Student: The target is a CARD domain-containing protein from Cichlidae.

Target sequence: KCSFQMLKNVIQACKHFVDKHRVQLIQRVSNVAPILDDLLGSDVISQESYHSIMALPTSQDKMRTLYSHLNTERCNDIFYKILLENEKHLIDEFSAK

Starting minibinder: SLMKKAEKIAKEILERYPFHHSELKELLLRMVDAFEKHDDEAEIDRALDELERAVKEGKSYKEIVKIIEEIEKRFAQ

Predicted starting complex, target first:
Amino acid sequence: KCSFQMLKNVIQACKHFVDKHRVQLIQRVSNVAPILDDLLGSDVISQESYHSIMALPTSQDKMRTLYSHLNTERCNDIFYKILLENEKHLIDEFSAK
Amino acid sequence: SLMKKAEKIAKEILERYPFHHSELKELLLRMVDAFEKHDDEAEIDRALDELERAVKEGKSYKEIVKIIEEIEKRFAQ
């Protein structure tokens, strides 16, 4: 009984790939525009959020702020898909560890 | 232990299929609920062996989902 709850807690606590690699993704993704375009097209971010992020001065600020809009693991799944399409080399590198 | 075995397998699945992390997490939690409902250690161990083998054999996401769903049904009452 307690053991099953502990197992459920561990599973629930597992970090999504994009959160596990948050610092590196913020630092290394320089071309944020196509990622934001795709996130808007997938309804992950609103038009208002898209414009406010696009207006930020650096890629790091854009990525950092984008993360504050990714509030669900479903959003993170979509974000991973978009990263795979736009930053495949980074995804491959991080997957190889 | 049986719970540590389950933990290891669940973590491997979540790491292997990042595209489907949210769906797999929900499905794995349902499977653990089913184990708790019909707590037969020998049957749980056999189910985990099936799942571990499928992961090691490189089964697709859809095949893994089907296996987990079949396990869930087996333990549900």
């Amino acid at each position: 009984k307690c053991s099953f709850q502990m197992l459920k807690n561990v599973i629930q606590a597992c970090k999504h790939f994009v959160d596990k690699h948050r610092v590196q993704l913020i630092q290394r993704v320089s071309n944020v525009a196509p990622i934001l375009d795709d996130l808007l097209g997938s309804d992950v971010i609103s038009q208002e959020s898209y414009h406010s992020i696009m207006a930020l001065p650096t890629s790091q600020d854009k990525m950092r702020t984008l993360y504050s809009h990714l509030n669900t693991e479903r959003c993170n799944d979509i974000f991973y898909k978009i990263l795979l399409e736009n930053e495949k080399h980074l995804i491959d590198e991080f997957s190889a560890k | 232990s049986l719970m540590k075995k389950a933990e290891k397998i669940a973590k491997e699945i979540l790491e292997r299929y990042p595209f489907h992390h949210s769906e797999l997490k929900e499905l794995l939690l349902r499977m653990v609920d089913a184990f708790e409902k019909h707590d037969d250690e020998a049957e749980i161990d056999r189910a985990l062996d099936e799942l571990e083998r499928a992961v090691k054999e490189g089964k697709s996401y859809k095949e893994i989902v089907k296996i987990i769903e079949e396990i869930e049904k087996r333990f549900a009452q």

All structures and binding effects here are computed, not measured. How do the binder changes L14I and L29E look together for binding?

Tutor: Unremarkable, with predicted binding about unchanged. I14 rests against the target's C14, as leucine did. E29 gives up leucine's contact with target I11 but stays against K8 and hydrogen-bonds to Q12, so a polar gain may offset a hydrophobic loss. The starting design remains the running best.

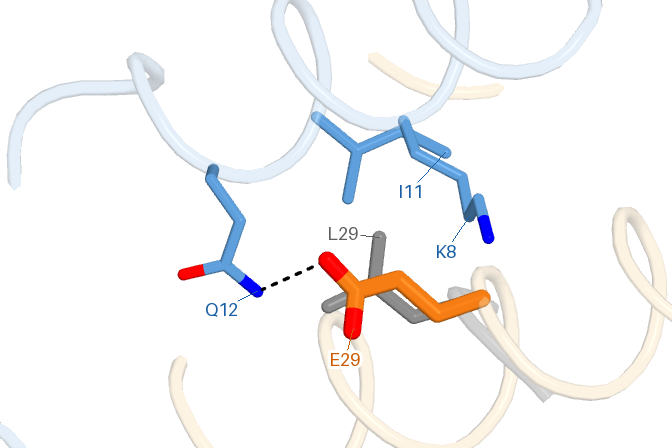
L29E beside target K8, I11 and Q12, with the old side chain in gray, the new one in orange and target residues in blue. Dashes in these pictures mark polar contacts in a single prediction; the text follows the consensus of the predictions, so the two can differ.

Student: What's E36D likely to do to binding?

Tutor: Likely very little, so it is not kept. In the binder's second helix, E36 lies against target F4 and forms a salt bridge with K8. The shorter aspartate still touches F4 but loses the bridge, which therefore seems dispensable.

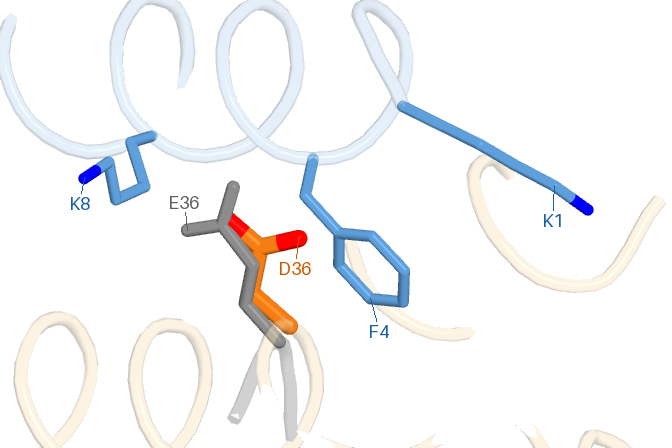
E36D with target K1, F4 and K8.

Student: Judge the H20Y variant: does predicted binding drop?

Tutor: No, it climbs, and this becomes the running best. Position 20 sits in the loop between the binder's first two helices, where histidine and tyrosine both only graze target D77. The contacts don't explain the gain.

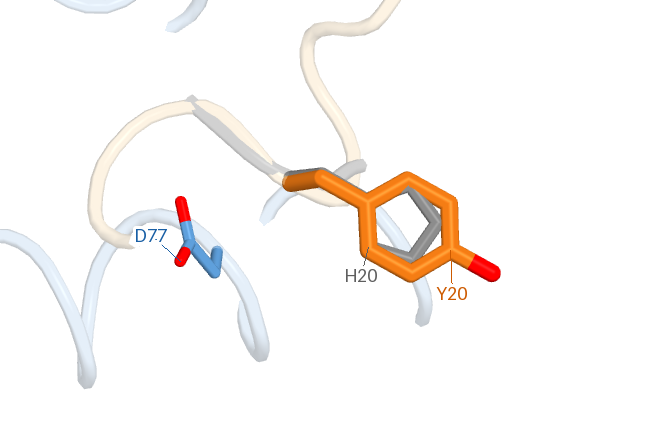
H20Y near target D77.

Student: Does the variant with S22R and F35I outperform the running best?

Tutor: No, it is predicted to underperform badly. Early in the second helix, binder S22 hydrogen-bonds to target D77 through both side chain and backbone. Arginine loses both bonds, keeping only the contact with E73, while I35 still meets target F4 as phenylalanine did. A long side chain may not fit where serine does, however suitable its charge looks, but the two changes aren't separated.

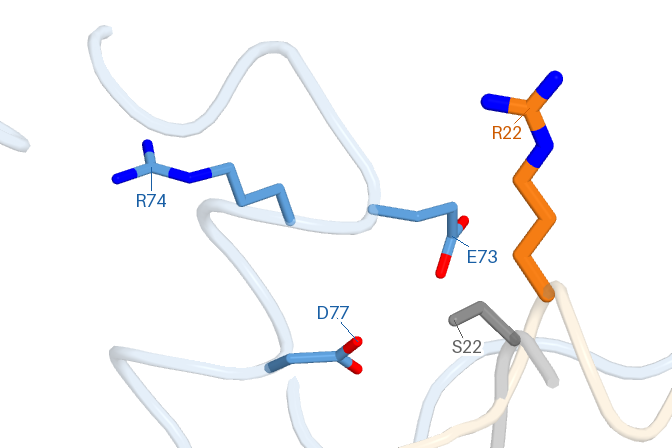
S22R with target E73, R74 and D77.

Student: Compared with the running best, does the version with E7K and F19A improve binding?

Tutor: Yes, predicted binding improves greatly, and both changes carry forward with Y20. In the first helix, K7 keeps glutamate's contact with target V10 and adds L7. In the loop, A19 touches target Y80 and K81, just as the much larger phenylalanine did. Removing bulk may let the loop settle better, though this variant alone can't assign the credit.

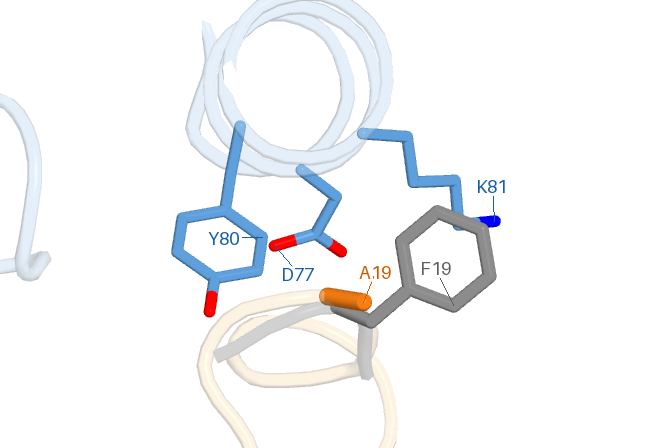
F19A with target D77, Y80 and K81.

Student: How do K7I and A19G look for binding?

Tutor: Neutral, with the prediction about level, so the running best stands. Isoleucine covers target L7 and V10, as lysine's hydrocarbon stem did. Glycine exchanges alanine's packing against Y80 and K81 for a backbone hydrogen bond to K81, and the binder's Y20 now leans on K81 too.

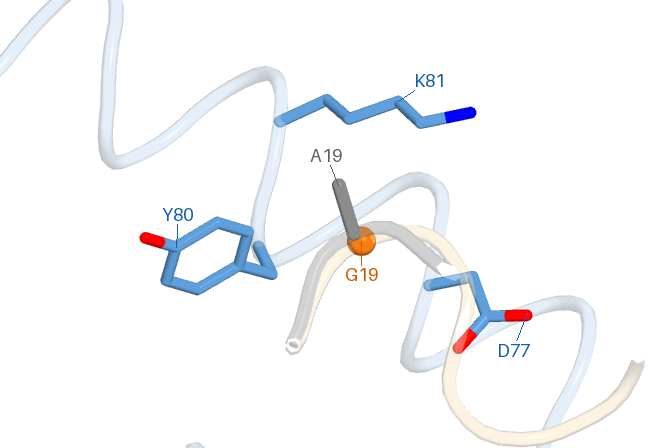
A19G with target D77, Y80 and K81.

Student: What are Y20F and E36Q likely to do?

Tutor: Probably next to nothing, and neither is kept. F20 only brushes target D77 and K81, like tyrosine, suggesting that the hydroxyl is unnecessary. Uncharged Q36 stays against target F4 without the salt bridge to K8, a second sign that this bridge matters little.

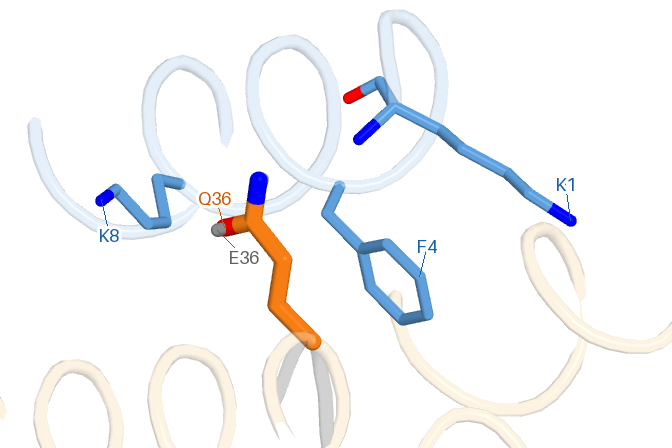
E36Q with target K1, F4 and K8.

Student: Judge the variant with H21F and V32A: does binding drop?

Tutor: No, it is predicted to hold steady, leaving the running best in place. Binder H21, at the start of the second helix, hydrogen-bonds to the backbone of target C14. Phenylalanine cannot, but it spreads across C14, K15, H16 and E73, perhaps compensating, and keeps the backbone bond to D77. Further along, A32 loses valine's contact with target F4 while retaining L7 and K8.

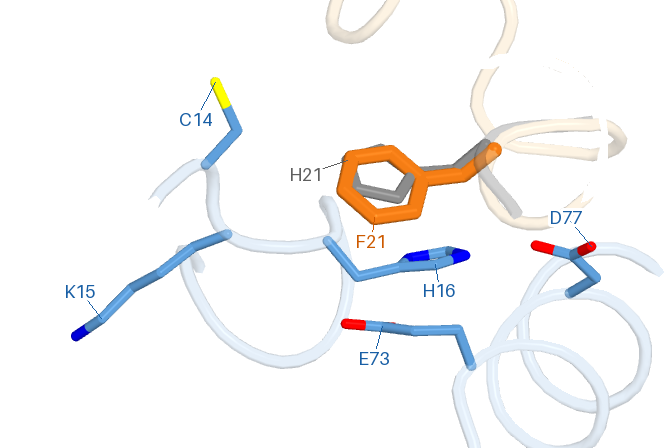
H21F with target C14, K15, H16, E73 and D77.

Student: Does H21F paired with H38S outperform the running best?

Tutor: No, they perform alike in the prediction, so neither change stays. F21 makes the same broad contacts again, while binder loop position 38 has no lasting contact with the target as histidine or serine. Either ring appears acceptable at 21.

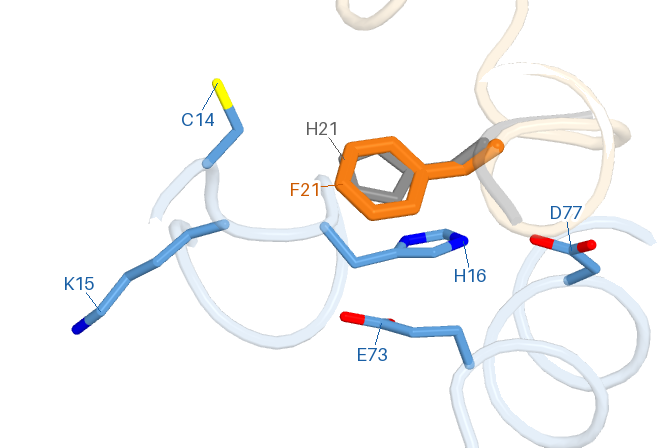
H21F among target C14, K15, H16, E73 and D77.

Student: Against the running best, does A19G alone improve binding?

Tutor: No, modelled binding is on a par, and alanine stays. Glycine again trades the packing on target Y80 and K81 for a backbone hydrogen bond to K81, with binder Y20 moving against that lysine. Even a methyl group seems optional here.

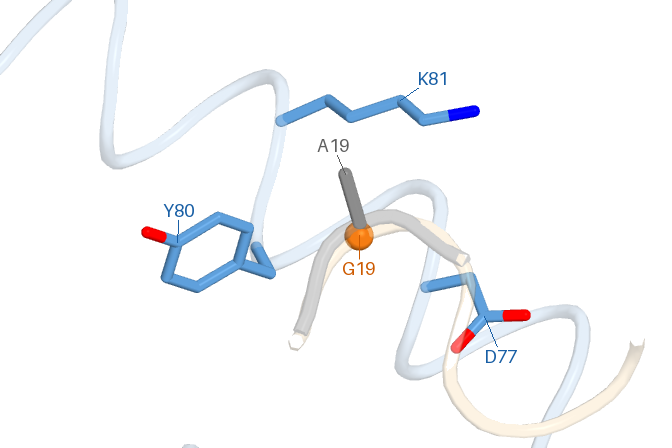
A19G beside target D77, Y80 and K81.

Student: How do H21I and K25S look for binding?

Tutor: Very poor; predicted binding deteriorates sharply. I21 still touches target C14 and H16 but loses the hydrogen bonds to C14 and D77. In the second helix, K25 lies along target I11, bonds to the backbones of Q12 and C14, and forms a salt bridge with E73. Serine is too short for that and scarcely reaches I11. Stripping two neighboring polar anchors at once may be what costs so much.

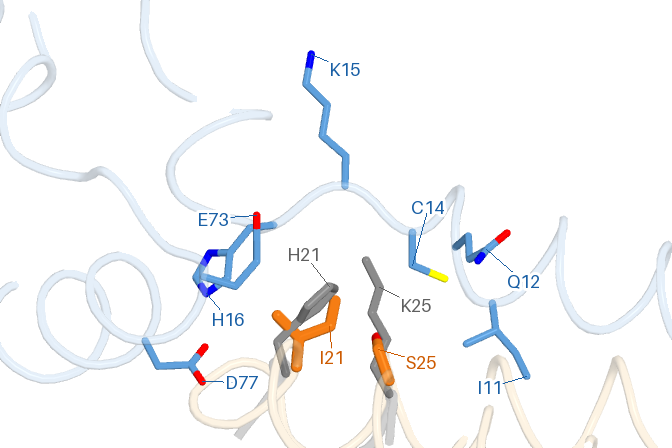
H21I and K25S with target I11, Q12, C14, K15, H16, E73 and D77.

Student: What's D33N likely to do to binding?

Tutor: Likely nothing much, so D33 stays. This second-helix aspartate forms a salt bridge with target K8, and asparagine replaces it with a hydrogen bond. A neutral polar partner seems enough, especially with binder E36 still offering a negative charge nearby.

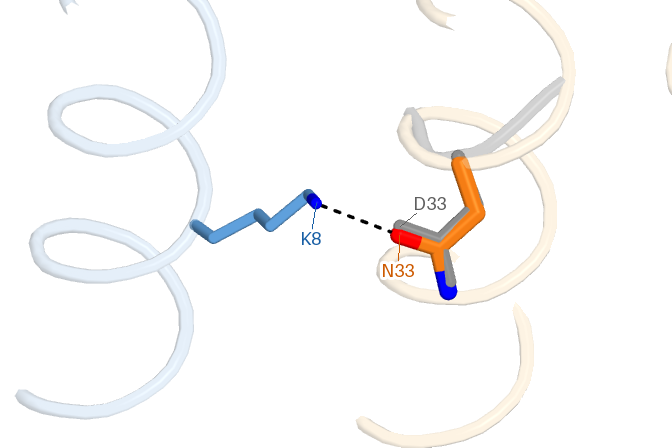
D33N with target K8.

Student: Judge the variant with K7I and E12L: does binding drop?

Tutor: No, the prediction holds steady, and the running best is unchanged. I7 again rests on the target's hydrophobic L7 and V10, so lysine's charge appears unnecessary. Binder position 12, also in the first helix, makes no persistent target contact before or after.

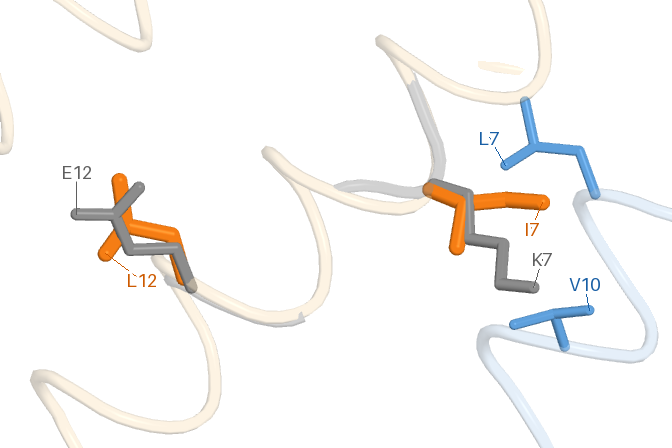
K7I and E12L, with target L7 and V10.

Student: Does the A19F variant outperform the running best?

Tutor: No, it is predicted to underperform by a wide margin. Phenylalanine touches target D77 as well as Y80 and K81, yet binder H21 loses its hydrogen bond to the backbone of C14. Since alanine and glycine both do well, the ring probably crowds this spot. This reversal also isolates position 19, pointing to F19A as a major source of the earlier gain.

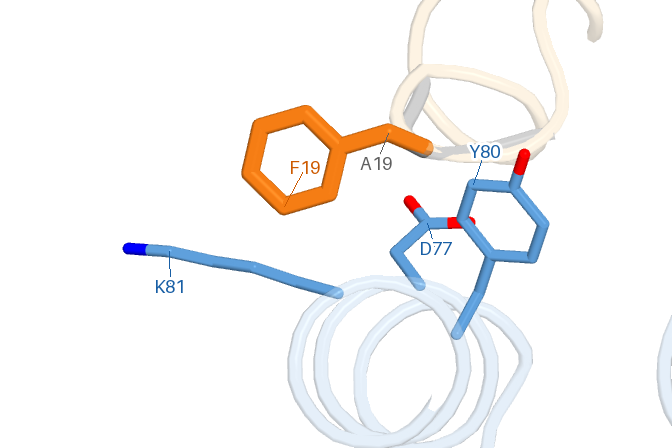
A19F with target D77, Y80 and K81.

Student: Compared with the running best, does the version with E15N and K25E improve binding?

Tutor: No, predicted binding is on a par, so neither is adopted. Position 15, in the binder's first helix, goes from grazing target K20 to grazing C14 and K15. E25 loses lysine's backbone bonds to target Q12 and C14 and its salt bridge with E73, and binder H21 loses its bond to C14. The contacts don't explain why this is tolerated, but K25 looks less essential than its many interactions suggest.

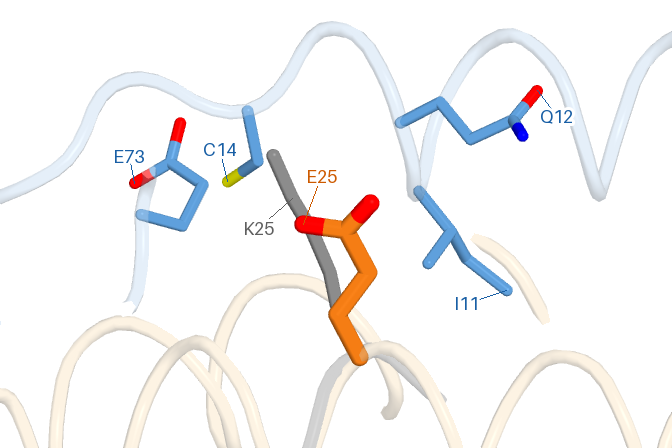
K25E with target I11, Q12, C14 and E73.

Student: How does K7R look for binding?

Tutor: Unremarkable, with no real change expected, so lysine stays. Arginine lies across the same target L7 and V10. Lysine, arginine and isoleucine all offer hydrocarbon surface to this patch, which may be all it needs.

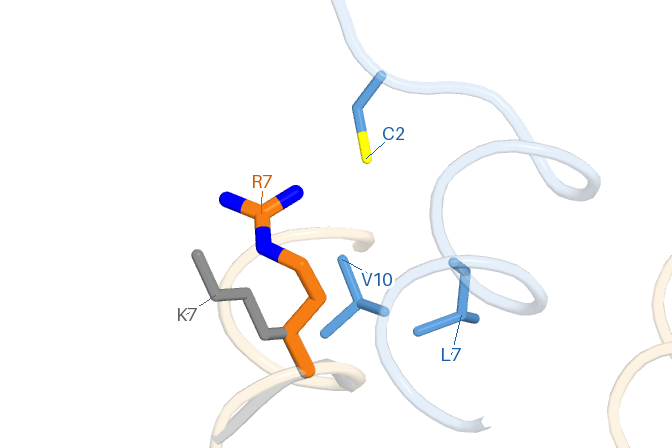
K7R with target C2, L7 and V10.

Student: What's F35L likely to do to binding?

Tutor: Likely little, and it is not kept. Late in the second helix, leucine meets target F4 as phenylalanine did, although binder D39 and I44 lose touch with F4. An aromatic ring seems optional at 35, which casts more suspicion on S22R in the S22R and F35I pair, though isoleucine is untested alone.

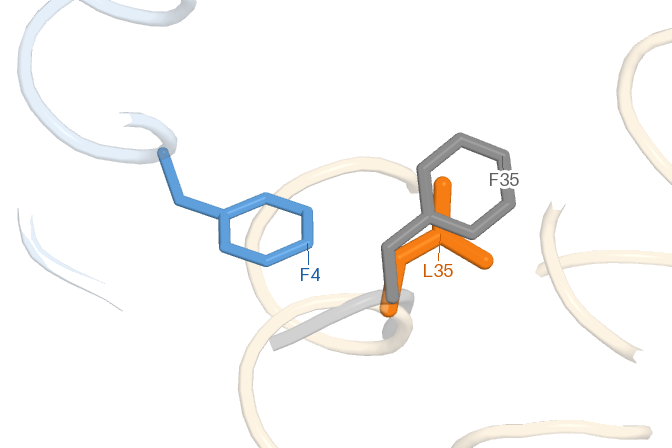
F35L with target F4.

Student: Judge H21I on its own: does binding drop?

Tutor: Yes, predicted binding drops, though less than with K25S alongside. I21 touches target H16 and E73 and keeps the backbone bond to D77, but loses both the packing and the hydrogen bond with C14. Binder S22 also loses its side-chain bond to D77. Phenylalanine is tolerated without bonding to C14, so shape is the likelier cause: a flat ring may fit where branched isoleucine does not.

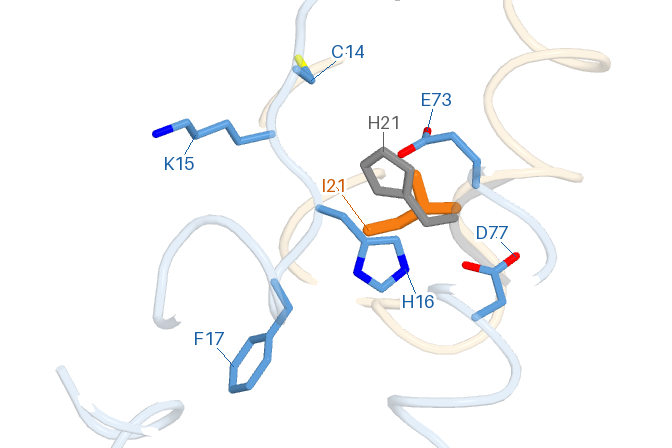
H21I with target C14, K15, H16, F17, E73 and D77.

Student: Which design is best overall?

Tutor: The one carrying E7K, F19A and H20Y, which is predicted to bind far better than the start, with a confidently modelled interface.

Final sequence: SLMKKAKKIAKEILERYPAYHSELKELLLRMVDAFEKHDDEAEIDRALDELERAVKEGKSYKEIVKIIEEIEKRFAQ

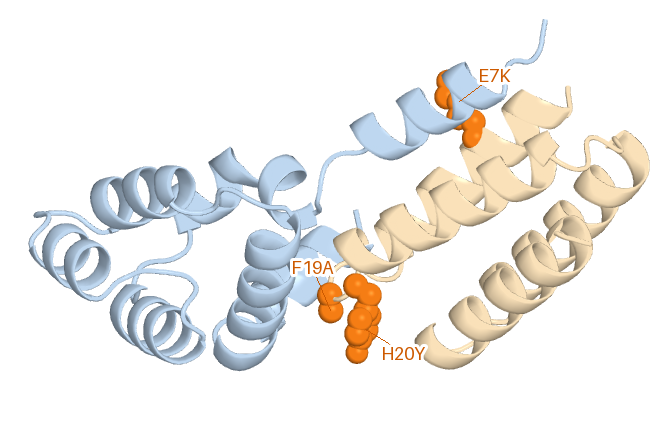
The final complex, with the target in pale blue, the binder in pale orange and side chains that differ from the start as orange spheres.

Student: What does this target want from a binder?

Tutor: The predictions are most selective around the binder's first loop and the start of its second helix. They favor alanine or glycine at 19, facing target Y80 and K81, and tyrosine or phenylalanine at 20. At 21 they favor a flat ring, histidine or phenylalanine, against target C14 and H16. They also support keeping serine at 22 to hydrogen-bond with D77.

The target's hydrophobic F4, L7, V10 and I11 carry much of the remaining interface, meeting binder M3, A6, A10, L28, V32 and F35. Lysine, arginine or isoleucine serves at binder position 7, and leucine can replace F35. The salt bridges from binder D33 and E36 to target K8 each appear expendable, and K25 can give way to glutamate, at least alongside E15N.

The predictions argue against a bulky ring at 19, against isoleucine at 21, especially with serine at 25, and probably against arginine at 22.